# Engineering a nanobody interface on a PqqD family protein

The target is a PqqD family protein from Alphaproteobacteria.

Target sequence: MTAESNETNGAAPSGKLTISENALLEDMGDEAVILNINNERYYGLDRNGINFWTWLKEEGDVDKALARAVAAYDNVDADTLKKDLGVFVVELNNAGLLTFHEADS

Starting nanobody, numbered sequentially along the chain: EVQLAESGGGLVEPGGSLRLSCAASGRVPRFHSMGWGRQAPGKQRELVATIDRYGITKYVDSVKGRFTISRDNAKNTVYLQMNSLKPEDTAVYYCNARYGSWLGEAEDSWGQGTQVTVSS

Predicted starting complex, target first:
Amino acid sequence: MTAESNETNGAAPSGKLTISENALLEDMGDEAVILNINNERYYGLDRNGINFWTWLKEEGDVDKALARAVAAYDNVDADTLKKDLGVFVVELNNAGLLTFHEADS
Amino acid sequence: EVQLAESGGGLVEPGGSLRLSCAASGRVPRFHSMGWGRQAPGKQRELVATIDRYGITKYVDSVKGRFTISRDNAKNTVYLQMNSLKPEDTAVYYCNARYGSWLGEAEDSWGQGTQVTVSS
């Protein structure tokens, strides 16, 4: 059984999203561990991943999280940050740790 | 399948300087970080300096203030400026690249090494 029939992993990495409330993050200094209670899987993040996670959770919006990243990593090309954040968001979605929402109409 | 090519090693007097370079080529994946390890005779290899994708650097205490890691994003190249060299810095220096996905396991690639010898 696939869980992909109602959600798409190919959605553009832009717009509104929600970090799963069943994704528990424990920050351990240079790294964090995420537990997905729904499937009991663990994932590791480094400090940069923790930053992206935090900004996504606080903002609920990929474009706003990107603005946070551009401000925080002022020595990194904005296109690089956009691509990296996009990959991060897709990986979180594939792991069941976030969901995309359609743009408000 | 990334290839790491180190250069810049050599013989230098105590107090001298060397600049190491490491160029990544081949199928170059998205790097998590690049860095330098060193291995002295009879000792285990230790990472001494790293720089991640966003420019955040880390150093072991024994080289802080003397070594500076930097990179050229356009060339997938990392540099190690080594100043105030001491005989204790004598080692084979290896370039390191760590890569992988955000949630997946990281992989390490190591270069062939370049000899740095600090002797009076």

Every structure and every effect on binding described here was computed from models, and none has been tested in the laboratory.

## CDR2 and CDR3, the two central loops

The first variant combined Tyr54→Leu + Gly55→Arg + Leu103→Pro. Predicted consequence of the three together: severely weakened binding, so the starting design remained the parent. In the parent, Tyr54 in CDR2 packed against the target's Asn48, Phe52, Tyr73, Val76, Leu81 and Asp84, hydrogen-bonded to Asp84, and used its backbone to bond Asn75. Gly55 only grazed Asn75. Leu103 in CDR3 packed on the target's Tyr43, Glu91 and Leu92, with a backbone hydrogen bond to Glu91. The variant could not be placed reliably, so its new contacts are unknown. Leucine cannot replace tyrosine's side-chain hydrogen bond, which may have contributed, but the three effects cannot be separated.

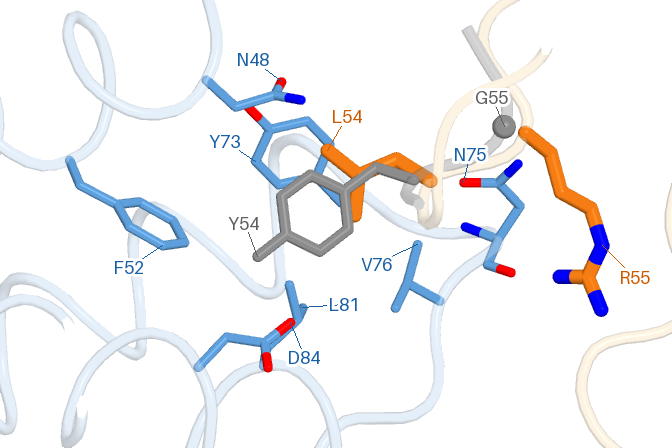
Close-up of Tyr54→Leu and Gly55→Arg laid onto the parent's pose, with the old side chains in gray, the new ones in orange and target residues, including Asn48, Phe52 and Asp84, in blue. Dashes in these pictures mark polar contacts in a single prediction; the discussion ignores those that don't recur across predictions.

The next variant carried Gly104→Thr alone, in CDR3. For binding to the target, this replacement was predicted to be harmful, and the parent was kept. Neither glycine nor threonine made a steady contact with the target. The visible change was elsewhere: the binder's Lys58, in CDR2, lost its salt bridge with the target's Asp30. That loss may account for part of the result, though the model does not show how position 104 caused it.

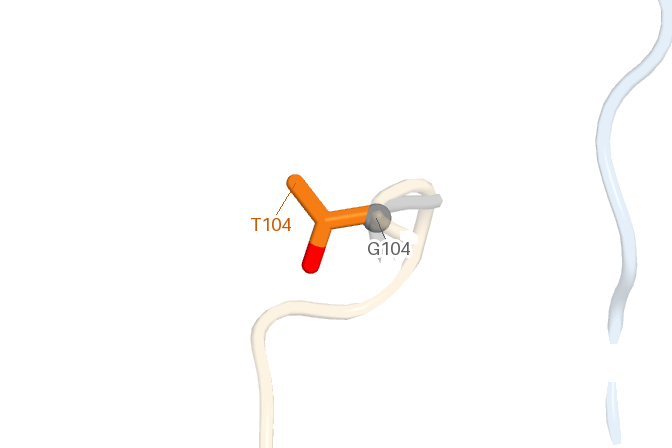
Close-up of Gly104→Thr, with no target residue near enough to be drawn.

Tyr54→Met + Lys58→Ala + Leu103→Asp came next. Checked in silico, the combination looked like a drastic binder downgrade, and the parent did not change. Tyr54 and Leu103 had the contacts already described, and Lys58 paired with the target's Asp30. No dependable placement was found for the variant. Alanine has no charge with which to hold Asp30, and aspartate would put a negative charge where leucine had sat near Glu91. Both are plausible liabilities, but neither can be singled out.

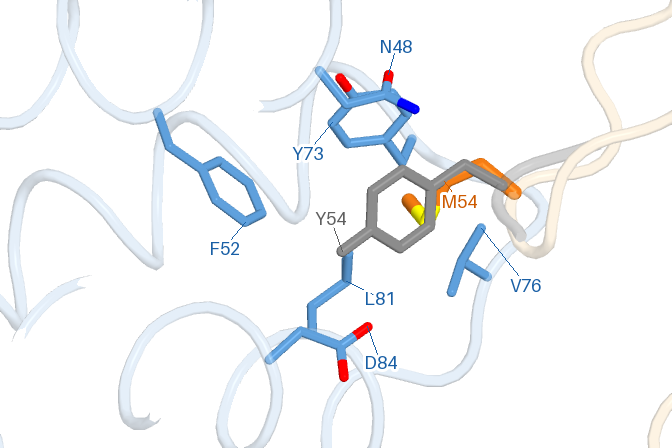
Close-up of Tyr54→Met laid onto the parent's pose, with the target's Asn48, Phe52, Tyr73, Val76, Leu81 and Asp84.

Leu103→Gln was then tried by itself. Predicted consequence: weakened binding, leaving the parent in place. The binder shifted on the target, and Gln103 made only marginal contact with Arg41 and Tyr42 in place of leucine's packing on Tyr43, Glu91 and Leu92. Neighboring Trp102 gained contacts with the target's Tyr43 and Ala95 but lost those with Asn48, Gly49 and Phe52. A polar side chain was probably a poor substitute for leucine in this largely nonpolar spot.

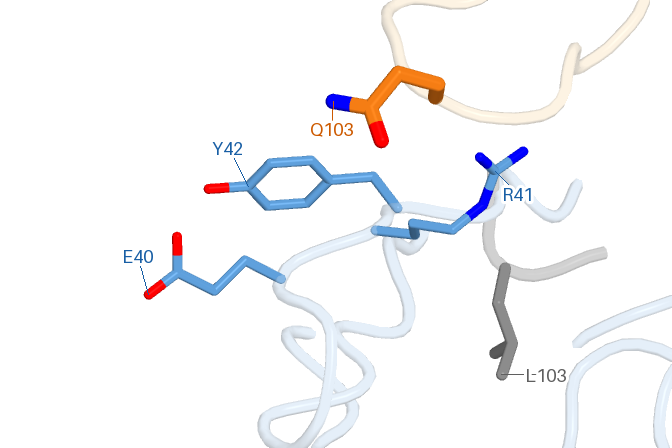
Close-up of Leu103→Gln, with the old binder laid onto the new pose and the target's Glu40, Arg41 and Tyr42 shown.

Another variant joined Tyr54→Asp + Gly55→Gln + Ser101→Asn. For binding to the target, the set was predicted to be very harmful, and the parent stood. Tyr54 had its broad contact surface and its bond to Asp84; Gly55 and Ser101 merely brushed the target's Asn75 and Glu91, respectively. The variant's pose was too uncertain to interpret. Aspartate at 54 would bring a negative charge toward the target's Asp84, a likely problem, though the companions may have mattered too.

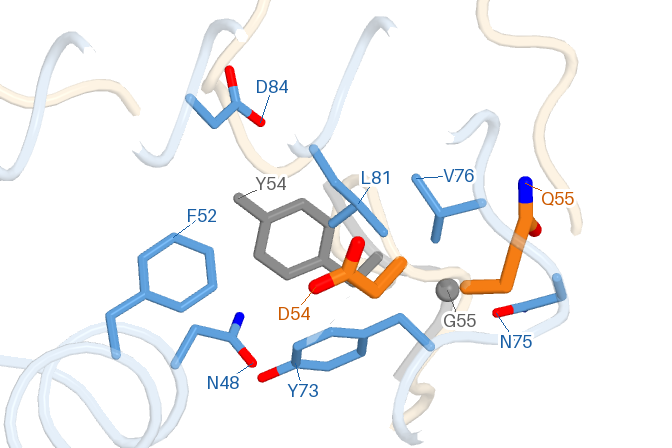
Close-up of Tyr54→Asp and Gly55→Gln laid onto the parent's pose, with target residues including Asn48, Phe52, Asn75 and Asp84.

## The far end of CDR3, with CDR2 alongside

Asp108→Glu made a small chemical change late in CDR3. Checked in silico, it looked like a binder upgrade, and this variant became the new parent. Neither aspartate nor glutamate made a steady contact with the target, and both carry the same negative charge. The contacts therefore offer no explanation for the predicted gain.

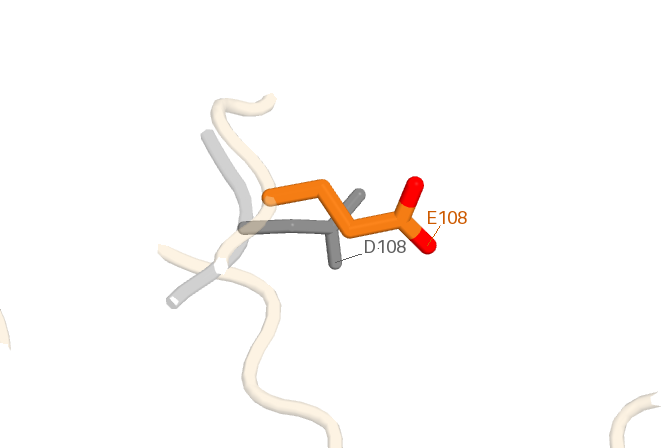
Close-up of Asp108→Glu, with no target residue near enough to be drawn.

On that parent, Tyr54→His + Ser101→Arg + Leu103→Gln were combined. Predicted consequence: profoundly weakened binding, so the Glu108 parent was retained. Tyr54 still packed across the target's Asn48, Phe52, Tyr73, Val76, Leu81 and Asp84, Ser101 still skimmed Glu91, and Leu103 kept its nonpolar packing. The model gave no trustworthy arrangement for the replacements. Gln103 had also been unfavorable alone, so it may have contributed here; the shares of the other two are unknown.

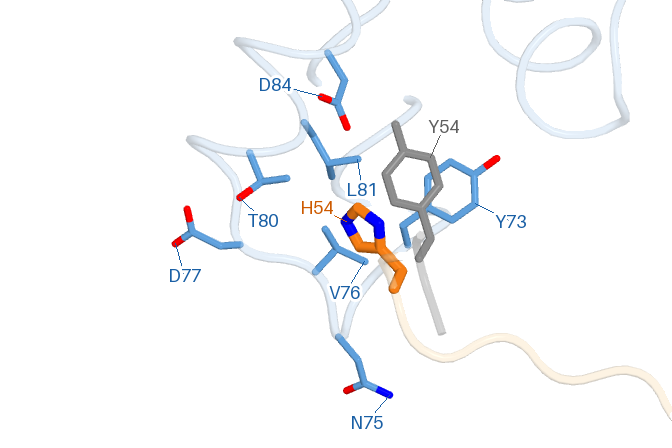
Close-up of Tyr54→His laid onto the parent's pose, with target residues including Tyr73, Asn75, Val76, Leu81 and Asp84.

The following variant held Arg53→Thr + Tyr54→Ala + Ser101→Gly. For binding to the target, this trio was predicted to be strongly detrimental, and the parent was unchanged. Arg53 had formed a salt bridge with the target's Asp84, beside the packing and hydrogen bond of Tyr54. The variant's contacts could not be read with confidence. Threonine cannot supply arginine's charge, and alanine is far smaller than tyrosine, so both CDR2 changes are reasonable suspects.

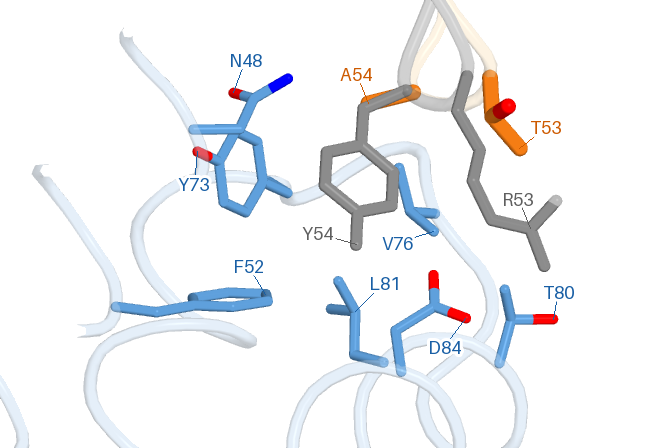
Close-up of Arg53→Thr and Tyr54→Ala laid onto the parent's pose, with target residues including Asn48, Phe52, Leu81 and Asp84.

Glu105→Phe was tested alone in CDR3. Checked in silico, it looked like a binder upgrade, and it was carried forward as the new parent. Glu105 had made no steady contact, whereas Phe105 packed on the target's Val33, Tyr43 and Gly44. Trp102 also gained packing on Asp84, and the backbone of Leu103 formed a hydrogen bond with that of Gly44. The likely benefit was a nonpolar aromatic ring covering a surface that glutamate had left unused.

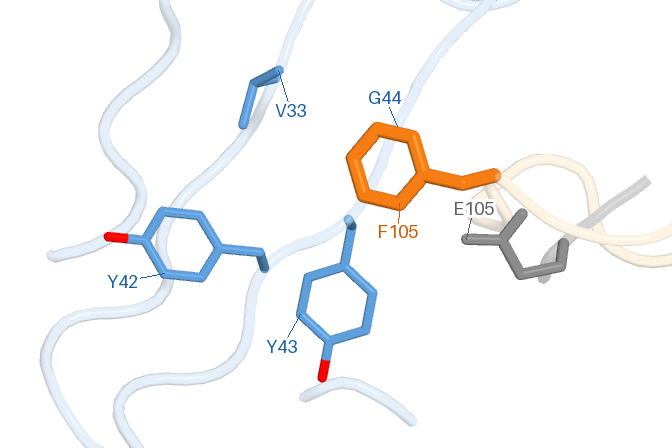
Close-up of Glu105→Phe, with the target's Val33, Tyr42, Tyr43 and Gly44.

## CDR1 and its meeting point with CDR3

Arg30→Glu reversed a charge in CDR1. Predicted consequence: weakened binding, and the Phe105 parent was kept. Arg30 had formed a salt bridge with the target's Asp84. Glu30 paired with Lys83 instead, but sat close to Asp84 with a matching negative charge, and Phe105 lost its packing on Gly44. Repulsion from Asp84 probably outweighed the new pairing.

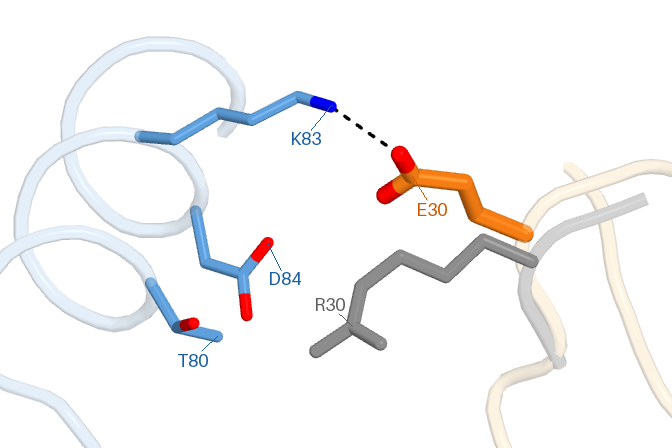
Close-up of Arg30→Glu, with the target's Thr80, Lys83 and Asp84.

Phe31→Tyr + Leu103→Ile + Gly104→Thr were introduced together. For binding to the target, the combination was predicted to be beneficial, and it became the new parent. Phe31 had no steady contact, while Tyr31 packed on the target's Ala3 and Glu4. Ile103 kept leucine's contacts with Tyr43, Glu91 and Leu92 and its backbone bond to Gly44, adding packing on Leu45 and Phe88 and a backbone bond to Glu91. Residue 104 grazed Gly44 before and after. Extra nonpolar contact at 103 may have helped, but the gain cannot be assigned to one replacement.

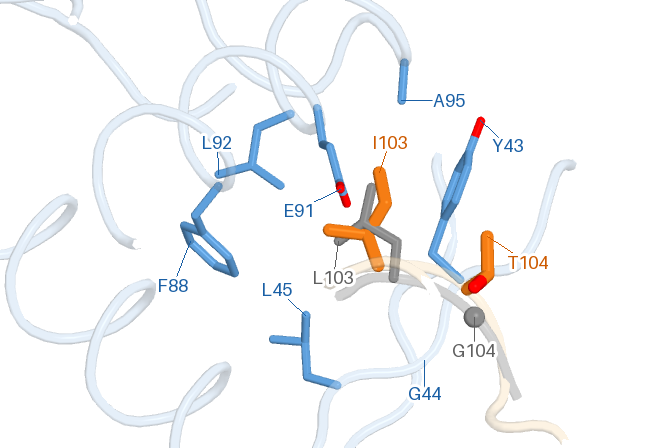
Close-up of Leu103→Ile and Gly104→Thr, with target residues including Tyr43, Gly44, Leu45, Phe88 and Leu92.

Arg30→His then revisited CDR1. Checked in silico, it looked like a wash, so the parent was not replaced. In this parent, Arg30 formed a salt bridge with the target's Asp46, and His30 made no steady contact. Losing that pairing had little predicted cost, which suggests it was adding little to binding.

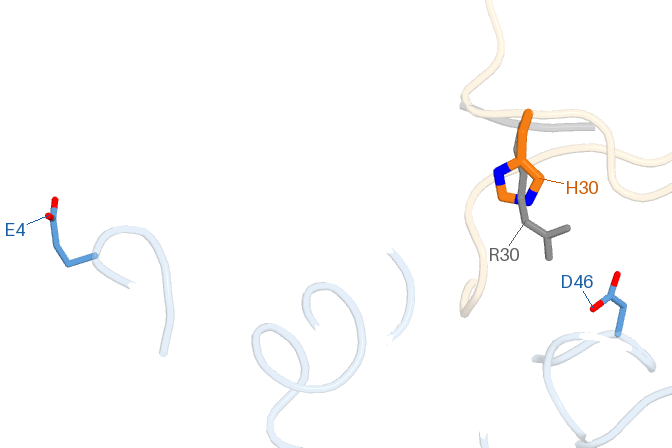
Close-up of Arg30→His, with the target's Glu4 and Asp46.

## The edge of CDR2 and the start of CDR1

Asp52→Thr was a single replacement in CDR2. Predicted consequence: weakened binding, with the parent retained. Asp52 had formed a salt bridge with the target's Arg47 and a hydrogen bond to Asn48; Thr52 only touched the fringe of Asn48. The loss of the negative charge opposite Arg47 is the likeliest reason.

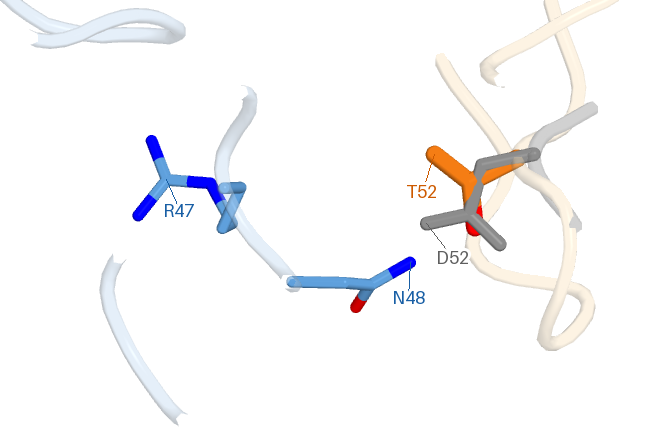
Close-up of Asp52→Thr, with the target's Arg47 and Asn48.

Val28→Lys changed the start of CDR1. For binding to the target, it was predicted to be inconsequential, and the parent stayed. Val28 had packed on the target's Glu4 and formed backbone hydrogen bonds with the backbones of Ala3 and Ser5. Lys28 kept no steady contact. Why losing these contacts cost so little is not evident from the model.

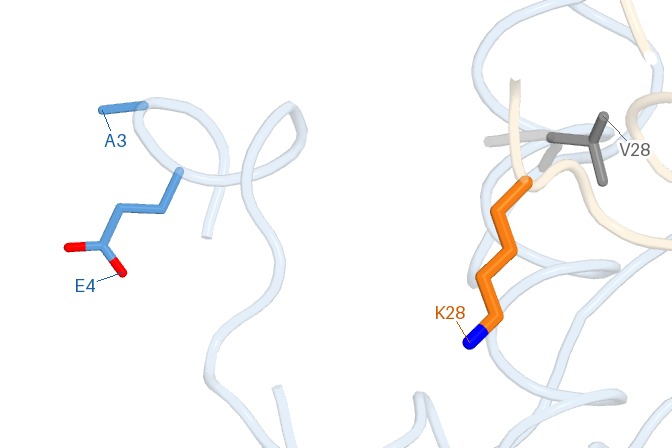
Close-up of Val28→Lys, with the target's Ala3 and Glu4.

## The CDR2 and CDR3 core revisited

Arg53→Ile + Ile103→Leu + Phe105→Glu altered both loops. Checked in silico, the set looked like a steep binder downgrade, and the parent was kept. Arg53 had paired with the target's Glu4 and Asp84, but Ile53 only skirted Asn48 and Asp84. Leu103 lost Ile103's packing on Leu45 and Phe88, while Glu105 lost all of Phe105's packing on Val33, Tyr42, Tyr43 and Gly44. Trp102 also lost contact with Val87. Missing charge at 53 and missing nonpolar surface in CDR3 could each have contributed.

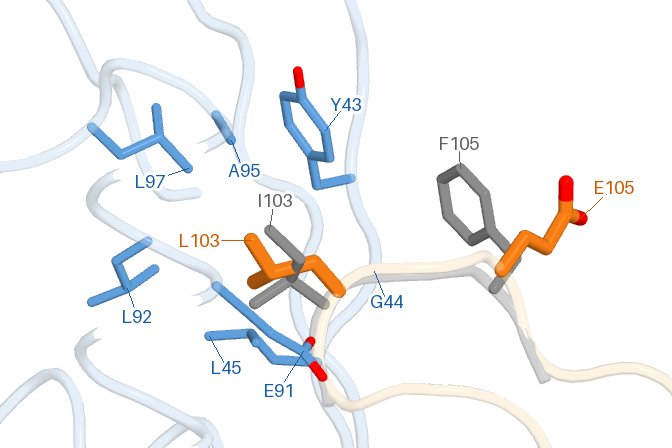
Close-up of Ile103→Leu and Phe105→Glu, with target residues including Tyr43, Gly44, Leu45, Glu91 and Leu92.

Tyr54→Asn tested the CDR2 tyrosine without companions. Predicted consequence: very strongly weakened binding, so the parent remained in place. Tyr54 had packed on the target's Asn48, Phe52, Tyr73, Val76 and Leu81 and hydrogen-bonded to Asp84. No reliable pose emerged for Asn54. Asparagine is polar but much smaller and has no aromatic ring, so it probably could not cover the same surface.

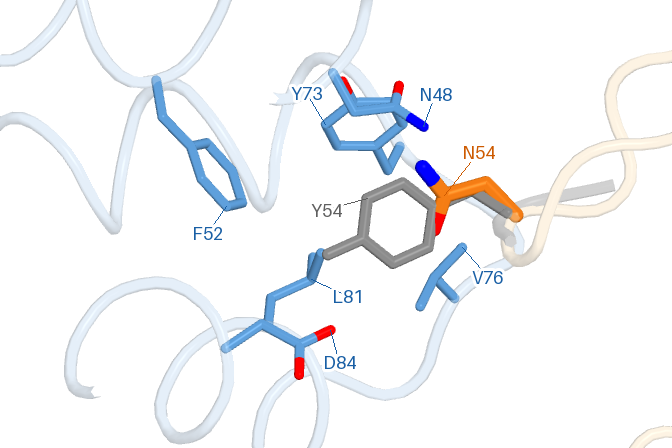
Close-up of Tyr54→Asn laid onto the parent's pose, with the target's Asn48, Phe52, Tyr73, Val76, Leu81 and Asp84.

The best design overall was therefore the parent carrying Phe31→Tyr + Leu103→Ile + Gly104→Thr + Glu105→Phe + Asp108→Glu, with predicted binding far stronger than the start.

Final sequence: EVQLAESGGGLVEPGGSLRLSCAASGRVPRYHSMGWGRQAPGKQRELVATIDRYGITKYVDSVKGRFTISRDNAKNTVYLQMNSLKPEDTAVYYCNARYGSWITFAEESWGQGTQVTVSS

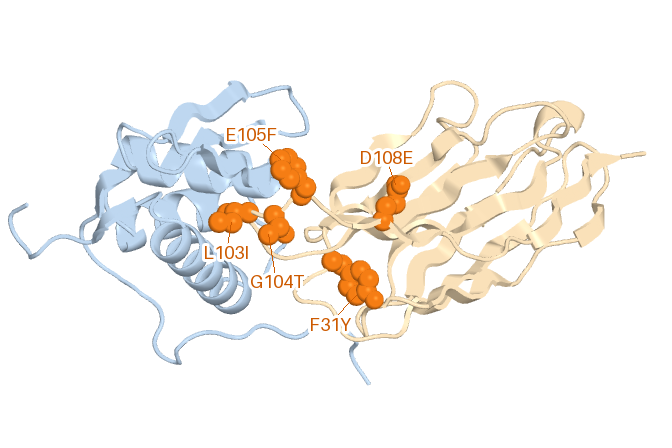
The whole final complex, with the target in pale blue, the binder in pale orange and the side chains that differ from the start as orange spheres.

## What this target wants from a binder

The predictions favor a large aromatic anchor in CDR2 and a nonpolar stretch in CDR3. Tyrosine at 54 is the clearest requirement: Asn54 alone was strongly unfavorable, and every combination that replaced Tyr54 also fared very badly. At 103, a nonpolar leucine or isoleucine suits the target's Tyr43 and Leu92; glutamine alone was unfavorable. Isoleucine's advantage over leucine remains unproven, because it was never isolated. At 105, phenylalanine is favored over glutamate for covering Val33, Tyr43 and Gly44. Trp102 has extensive contacts in the final model, but was never replaced, so its importance is only inferred.

Charge should complement the target. Asp52 is favored opposite Arg47. Arg53 faces Glu4 and Asp84 and is sensible to keep, although its replacements were tested only in groups. Lys58 pairs with Asp30, again without an isolated test. At 30, histidine was tolerated but glutamate was not, so a negative charge near Asp84 is best avoided.

Other positions call for more caution. Val28 can apparently become lysine at little cost. Thr104 was unfavorable alone in the starting design yet present in a favorable combination later, so its effect may depend on its surroundings. Tyr31 gained contacts but was not tested separately. Glu108 was favored without a visible contact to explain it, a reminder that the modeled interface does not account for every predicted gain.